Mutations in a minibinder against a bacterial transposase DDE domain-containing protein

An arginine within reach of two binder helices marked the site studied on this bacterial transposase DDE domain-containing protein. Other arginines surrounded it, beside a helical patch of leucines and small residues.

Target sequence, possibly one domain of the protein: MDFIPGRKNPKKNVAKKYYLCKSVYLYIDMGTDMTASALRKQIQELQWEAAGLLGLIKQRRPFIRGIVYPLRRKCGKTVCRCQEGHLHESWVLSVPAQGGKRMRTVPRGKRLTWQSLAGRYRRFRRARARLVKLFAAIIKLIDELERERTVSPPP

Starting minibinder, 74 residues: MSPEDRQELIDPLAHGQGFFERVLERAPDNPEARRIAREQLETFRRVKTDPDIDPEAAWQEQQRAHSEILKLLS

Folding the sequences together gives this model.
């Protein structure tokens, strides 16, 4: 009977794949599917990352919605459509709205203040979006932990 | 960016480092993933000491690097 040298044990290949592909994010025991101990450890690591993001979410400093950027136009209200090609640089706050954008001219001398306020909003939204992904991952790990903890009713 | 705004980003950046540390511990067979992980660890070290490094750009890149490594290892 021929022995096939170099053929990998299927359990080792699965564990290696988990280790390299999924288990950098999810811990697994060598040679088996993810164990309950590895699942608890991974949940703990995701909680740690979420704690950092929640720290940013819980800041008390205010923000304004929108993006502050410069425009090269004759400044003005949205009802004034200047056709002059060369204008003084002005700064606007652009707020997403249903059906388009709403624009407000940044008051003179307030650019840095409005940039800071809008920047805090941007960072808040980015943290929130990342938390959605992290919590979805945590729920997925909890579902796996449920599977690992479930037994048939004992006799 | 105000010193307060900068400090607000240090904690998220720090809490995100663990993933890249795990990549270096557990992905020896993927040099691109390891290269990205080392870059992210180095960027965080520099963010803490170099005021010219934009911590928001570093934070955005950390998130992109995380996603890229997951694709490389999938």
């Amino acid at each position: 009977m021929d022995f096939i040298p170099g053929r990998k044990n299927p359990k080792k290949n699965v564990a290696k794949k988990y280790y390299l592909c999924k288990s950098v994010y999810l811990y697994i025991d060598m040679g088996t599917d993810m164990t309950a101990s590895a699942l608890r450890k991974q949940i703990q690591e995701l909680q740690w990352e979420a704690a950092g993001l929640l720290g940013l979410i819980k800041q008390r400093r205010p923000f304004i919605r929108g993006i502050v950027y410069p425009l090269r136009r004759k400044c003005g209200k949205t009802v004034c459509r200047c056709q002059e090609g060369h204008l003084h640089e002005s700064w606007v706050l652009s707020v997403p709205a249903q059906g388009g954008k709403r624009m407000r001219t940044v008051p003179r001398g307030k650019r840095l203040t409005w940039q800071s306020l809008a920047g805090r909003y941007r960072r808040f939204r980015r943290a929130r979006a990342r938390l959605v992904k992290l919590f979805a991952a945590i729920i997925k790990l909890i579902d796996e932990l449920e599977r690992e903890r479930t037994v048939s009713p004992p006799p | 960016m105000s010193p307060e705004d900068r400090q607000e980003l240090i904690d998220p950046l720090a809490h995100g480092q663990g993933f890249f540390e795990r990549v270096l511990e557990r992905a020896p067979d993927n040099p691109e993933a390891r290269r990205i992980a080392r870059e992210q660890l180095e960027t965080f070290r520099r963010v803490k000491t170099d005021p010219d490094i934009d911590p928001e750009a570093a934070w955005q890149e950390q998130q992109r690097a995380h996603s890229e490594i997951l694709k490389l290892l999938s």

That arginine, target R123, was contacted by D5 and L9 from the binder's first helix and by E56 and W59 from its third. All structures and binding outcomes described here were computed, and none was measured. Mutations refer to binder residues, and each variant was built on and compared with the baseline, the best design up to that point.

1. With S2->D/Q60->I, recognition of the target was predicted to improve. Binder S2 had only grazed target R61, whereas the aspartate formed salt bridges with R61 and R120, and binder E4 gained one with R61. I60 lay against target R126, as the glutamine had. Added negative charge plausibly suited this basic surface, although the two contributions could not be separated. Both mutations entered the baseline.

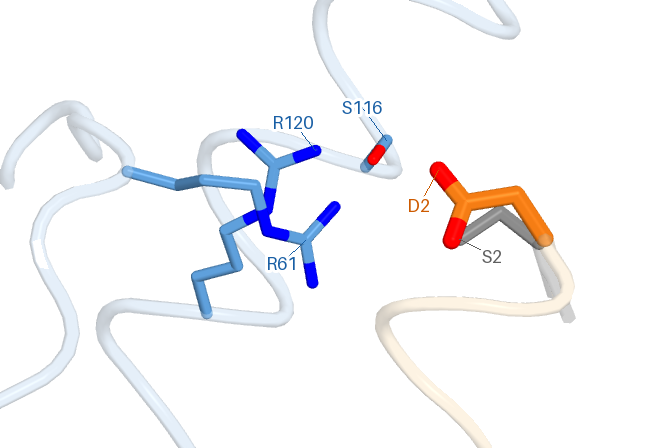
Binder S2->D beside target R61, S116 and R120, with the old side chain gray, the new one orange and target residues blue. Each close-up shows one of several predicted models, with close polar atoms joined by dashes; the text goes by what most predictions agree on, which may be fewer bonds.

2. The mutant L9->F/L70->G had greatly diminished predicted binding. Binder L9 had rested on target R123, and L70 on target V24, but the variant could not be placed reliably on the target. A larger ring may have crowded the arginine, while glycine removed a hydrophobic side chain and tends to destabilize helices. Either could have been responsible, and neither was kept.

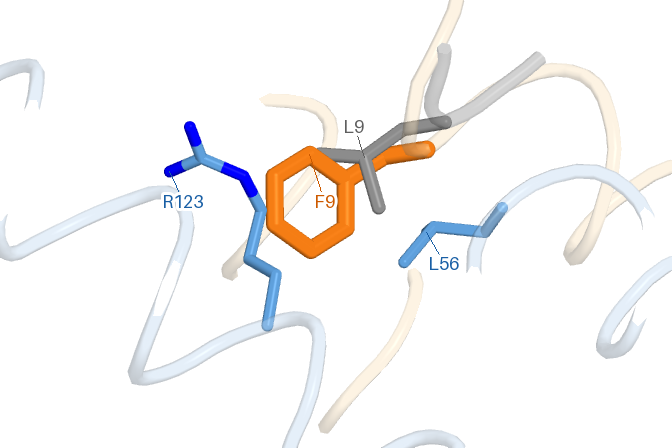
L9->F overlaid on the baseline pose, with target L56 and R123.

3. The R22->K/I60->Y variant was expected to bind far more weakly than the baseline. Binder R22 had packed and formed a salt bridge with target E45, and I60 had leaned on target R126. No dependable arrangement emerged afterward. Lysine retained the charge but lacked arginine's broad hydrogen-bonding group, and tyrosine added bulk, so the cause remained ambiguous. The baseline stood.

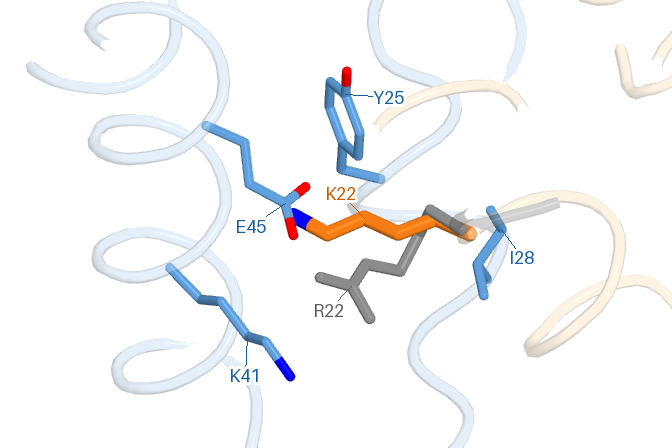
R22->K overlaid on the baseline pose, with target Y25, I28, K41 and E45.

4. When L70->D was made alone, predicted recognition deteriorated. The binder leucine had contacted target V24, and with aspartate the binding geometry became uncertain. A carboxylate was presumably a poor substitute next to a nonpolar valine. Loss of hydrophobic packing would also fit the earlier variant carrying glycine here. Leucine was retained.

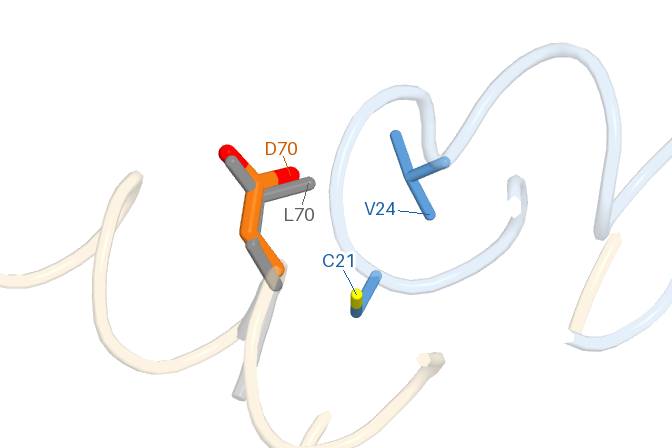
L70->D overlaid on the baseline pose, with target C21 and V24.

5. For the mutant R26->W/W59->I, modelled binding was reduced. Binder W59 had spanned target L53, L56, R123, R126 and A127, whereas isoleucine reached only G52 and L56 in a different pose. Binder R26 had touched target I28 and sat near the like charge of K41; its replacement lay against target K16, K17 and L20. Losing the broad indole at position 59 may have outweighed any relief of repulsion, but neither mutation was tested alone. Both were discarded.

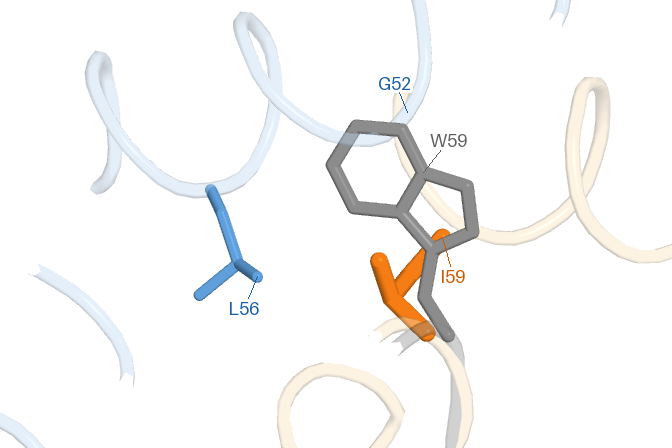
W59->I with target G52 and L56, the old binder overlaid on the new pose.

6. The H15->V/E56->L variant was predicted to bind much less well than the baseline. Binder H15 had lain over target W48, E49, A51 and G52, hydrogen bonding to the backbone of W48 and G52. Binder E56 had formed salt bridges with target R122 and R123. Neither aliphatic replacement could supply such polar interactions, and the model settled on no credible complex. The baseline was unchanged.

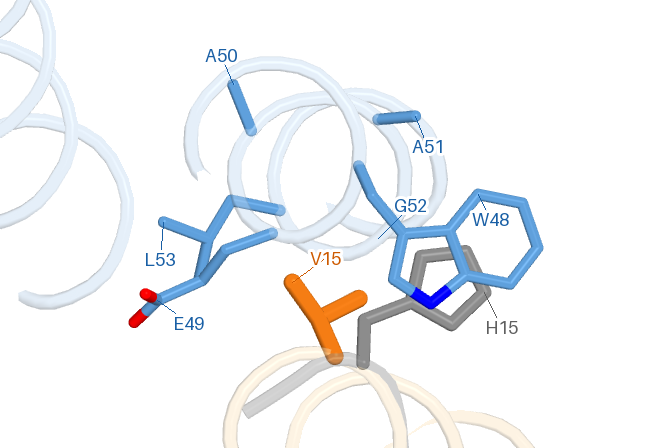
H15->V overlaid on the baseline pose, with target W48, E49, A51 and G52.

7. On introduction of L9->Y/H15->I, computed recognition deteriorated sharply. The position of the binder was left unresolved. Tyrosine put a large ring where leucine had met target R123, and isoleucine removed the flat, polar imidazole from the backbone around target W48 and G52. Both changes were plausible liabilities, and neither was carried forward.

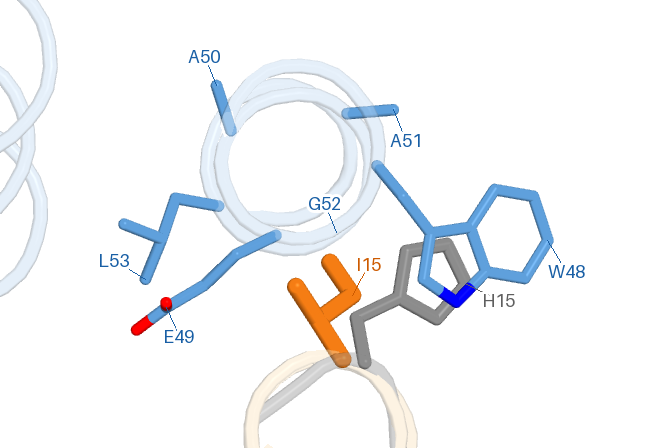
H15->I overlaid on the baseline pose, with target W48, E49, A51 and G52.

8. The single mutant E56->N showed greatly diminished binding in the prediction. Binder E56 had paired with target R122 and R123, and without it no trustworthy pose was found. Asparagine is polar but shorter and uncharged, which suggested that charge, reach or both were needed here. The earlier leucine variant was consistent with this reading. Glutamate stayed.

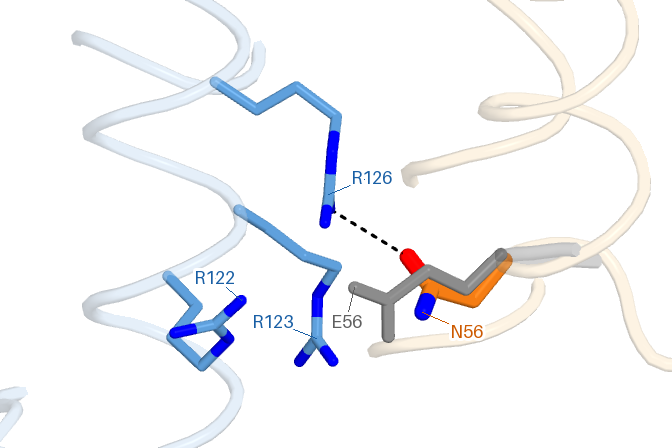
E56->N with target R122, R123 and R126.

9. The E4->D/I60->Y variant was expected to show far weaker binding than the baseline. Binder E4 had engaged target R61 through packing, a salt bridge and a backbone hydrogen bond, while I60 had covered target R126. The new contacts could not be assigned with confidence. Tyrosine at position 60 had also appeared in variant 3, casting suspicion on its bulk, though the shorter acid could have contributed. Neither was adopted.

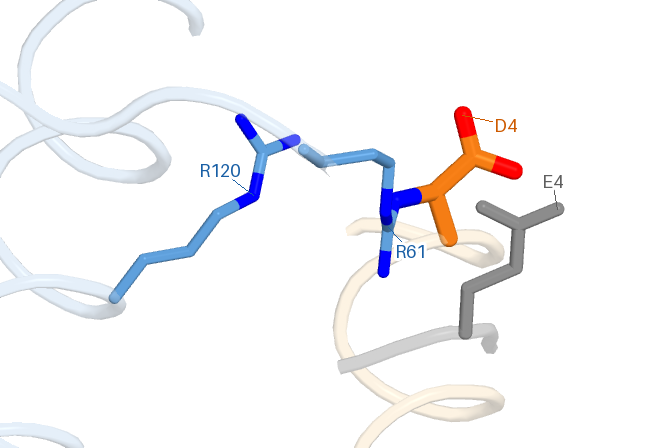
E4->D with target R61 and R120.

10. With D5->I, predicted recognition fell steeply. Binder D5 had sat among target R61, R120 and R123, forming salt bridges with each and a hydrogen bond to S116. Isoleucine could offer none of these, and the complex became poorly defined. This cluster of positive charge appeared to need a well-placed carboxylate, and aspartate was kept.

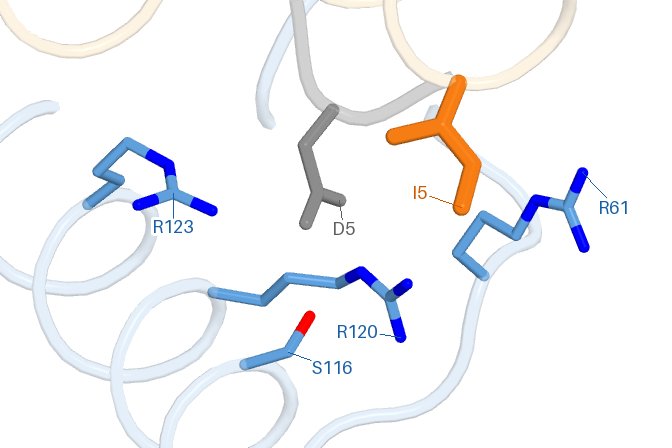
D5->I with target R61, S116, R120 and R123.

11. For the mutant D5->E/E8->W, computed binding was much diminished, and no convincing pose remained. Glutamate preserved the charge at binder position 5, but its extra methylene may have misplaced the carboxylate among the target arginines. Tryptophan meanwhile replaced an acid that had packed against target Q59 and paired with R61. The effects were not separable, and the baseline stood.

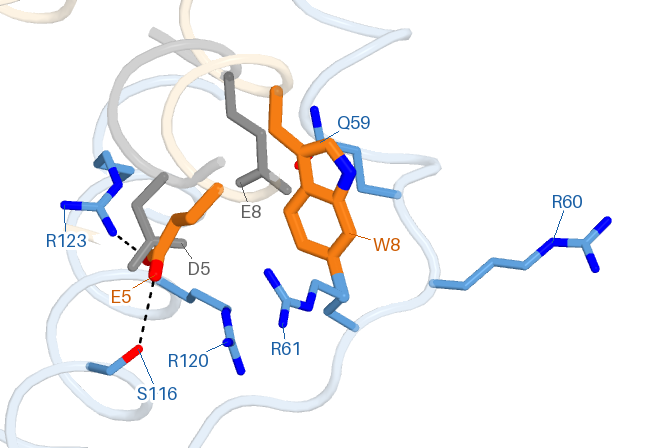
D5->E/E8->W with target Q59, R61, S116, R120 and R123.

12. The P12->V variant was predicted to bind far more strongly than the baseline. Both proline and valine packed against target L56, but the pose shifted. Binder D5 gained packing on target R120, and E8 gained hydrogen bonds to target Q59 and the L56 backbone. Binder D2 lost its salt bridge with target R61, and H15 its hydrogen bond to target G52. The contacts alone did not clearly explain so large a gain. Valine restores the backbone NH that proline lacks, and may have let the first helix seat better while keeping a nonpolar contact. This variant became the baseline.

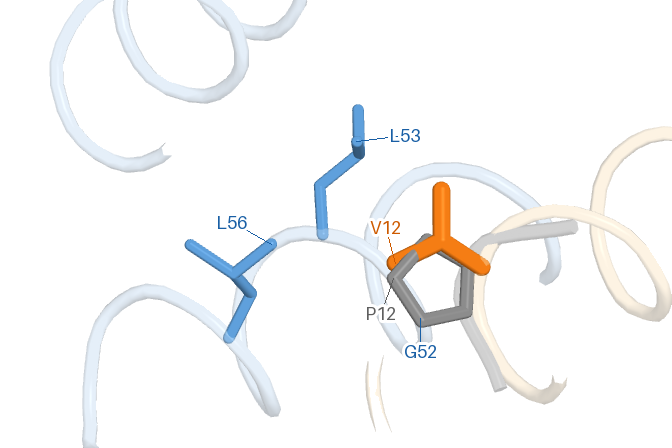
P12->V with target G52, L53 and L56.

13. When L9->Y was made on its own, recognition was predicted to deteriorate severely. The contact of binder L9 with target R123 gave way to an undetermined pose. Tyrosine alone was therefore enough to harm this baseline, possibly because the space beside the arginine could not hold an aromatic ring. The earlier phenylalanine and tyrosine double mutants agreed with that inference. Leucine remained.

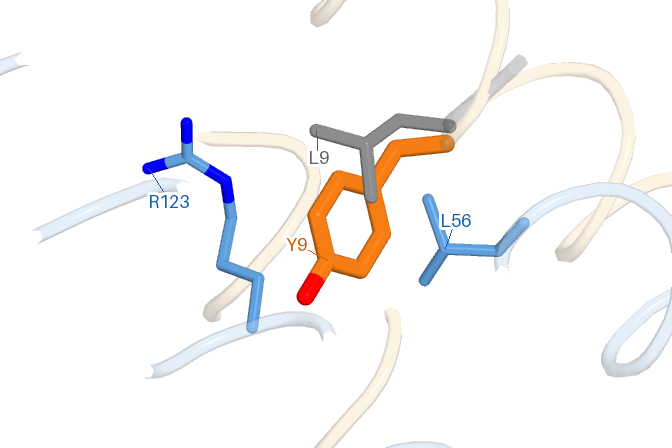
L9->Y with target L56 and R123.

14. The mutant D2->W/G16->A had enhanced predicted binding. Tryptophan exchanged a salt bridge with target R120 for packing across T113, S116, L117 and R120. Alanine touched target E49, where glycine had made no persistent contact. Binder E4 switched its salt bridge from target R61 to R120, while E8 paired with R61 and lost its hydrogen bonds to target L56 and Q59. Broader surface coverage and alanine's helix preference may both have helped. The two mutations were carried forward together.

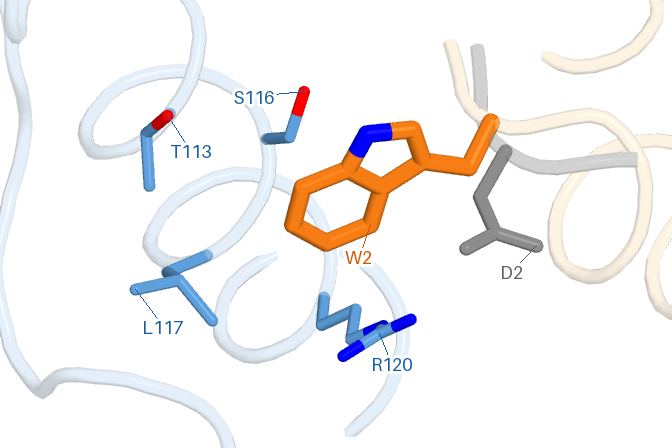
D2->W with target T113, S116, L117 and R120.

15. The L9->S variant was expected to bind much more weakly than the baseline. Serine scarcely reached target R123, and the binder shifted. A new salt bridge between binder E56 and target R126 evidently did not compensate. Together with the aromatic variants, this suggested that position 9 needed a medium-sized aliphatic side chain to fill the space without crowding it. Leucine was again retained.

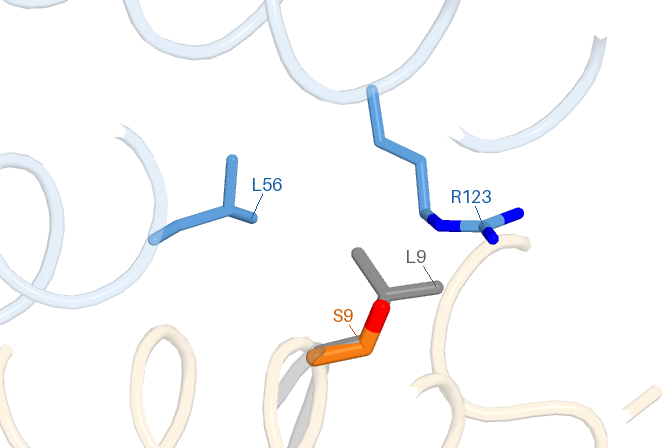
L9->S with target L56 and R123.

16. With E8->I/Q63->Y, modelled recognition worsened greatly, and the binder had no reliable placement. Binder E8 had packed against target L56 and Q59 and paired with R61, whereas Q63 had only brushed target R126 and R130. Loss of the salt bridge was a plausible cause, but crowding by tyrosine could not be excluded. Neither mutation was kept.

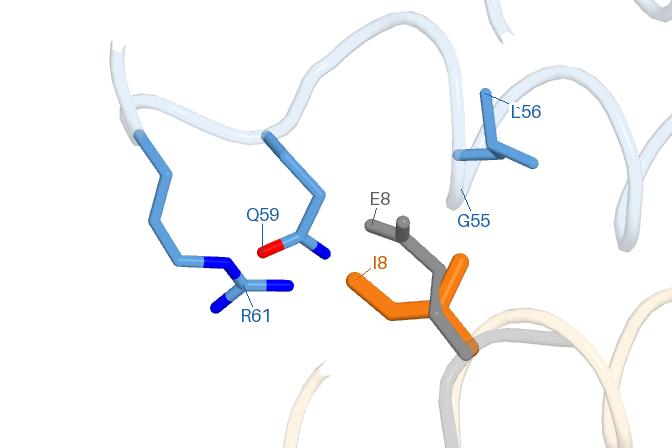
E8->I overlaid on the baseline pose, with target G55, L56, Q59 and R61.

17. For the mutant E8->Y/A16->Y, predicted binding was diminished. Binder Y8 lay against target G55, L56 and Q59 but could not form the salt bridge with R61, and Y16 still touched target E49. Binder D5 lost its own bridge to R61 and gained a hydrogen bond to Q59, while E4 switched from target R120 to R61. Added aromatic surface apparently did not offset the disturbed charge network, though neither mutation was isolated. The baseline was unchanged.

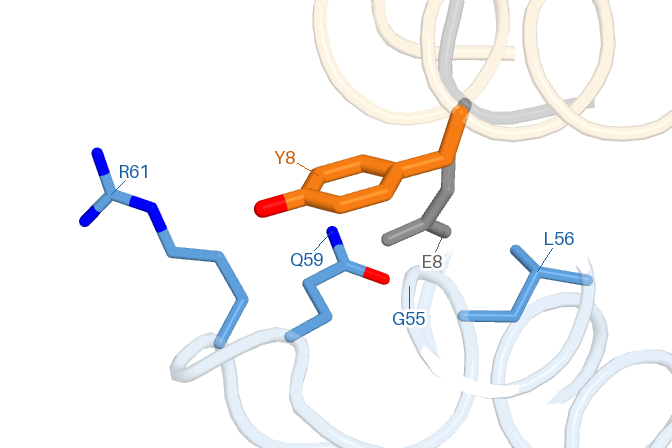
E8->Y with target G55, L56, Q59 and R61.

18. The E8->F/A16->R variant was predicted to bind far less well than the baseline. Phenylalanine removed the charge that had paired with target R61. Arginine might have complemented target E49, but was much larger than the alanine that had packed there. No well-supported complex was obtained in which to assess either change, and both were dropped.

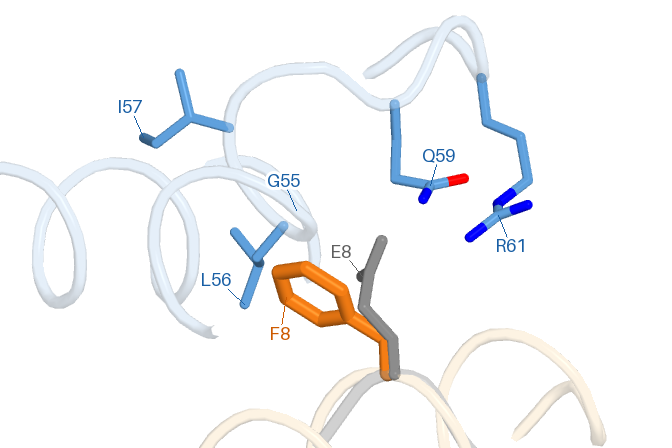
E8->F overlaid on the baseline pose, with target G55, L56, Q59 and R61.

The best design overall was variant 14, which differed from the start by S2->W/P12->V/G16->A/Q60->I. Its interface was modelled with confidence, and its predicted binding was far better than that of the starting design.

Final sequence: MWPEDRQELIDVLAHAQGFFERVLERAPDNPEARRIAREQLETFRRVKTDPDIDPEAAWIEQQRAHSEILKLLS

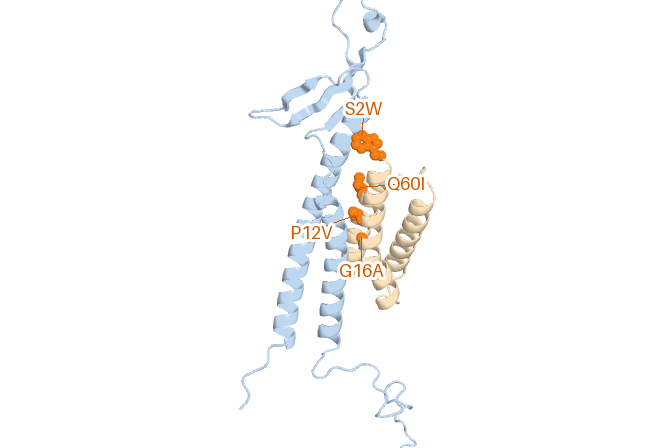
The final complex, with the target pale blue, the binder pale orange and side chains that differ from the start as orange spheres.

The predictions favored a binder that met the target's arginines with carboxylates: D5 among R61, R120 and R123, and E56 against R122 and R123. Binder E4 and E8 completed this network, although they were changed only alongside other residues. Nonpolar contacts were also favored, with a medium aliphatic side chain at binder position 9 against target R123, valine rather than proline at 12 against target L53 and L56, and leucine at 70, which met target V24 in earlier baselines.

Support from paired mutations was less direct. It pointed to tryptophan at binder position 2 over target T113, S116, L117 and R120, and at 59 across target L53, R123, R126 and A127. It likewise favored histidine at 15 over target W48, A51 and G52, alanine at 16 beside target E49, and isoleucine at 60 on target R126.

The predictions argued most clearly against neutralizing binder positions 5 or 56, placing tyrosine or serine at 9, and introducing an acid at 70. Variants that replaced E8 with a hydrophobic residue, or carried tyrosine at 60, also consistently fared worse in the models and appeared best avoided.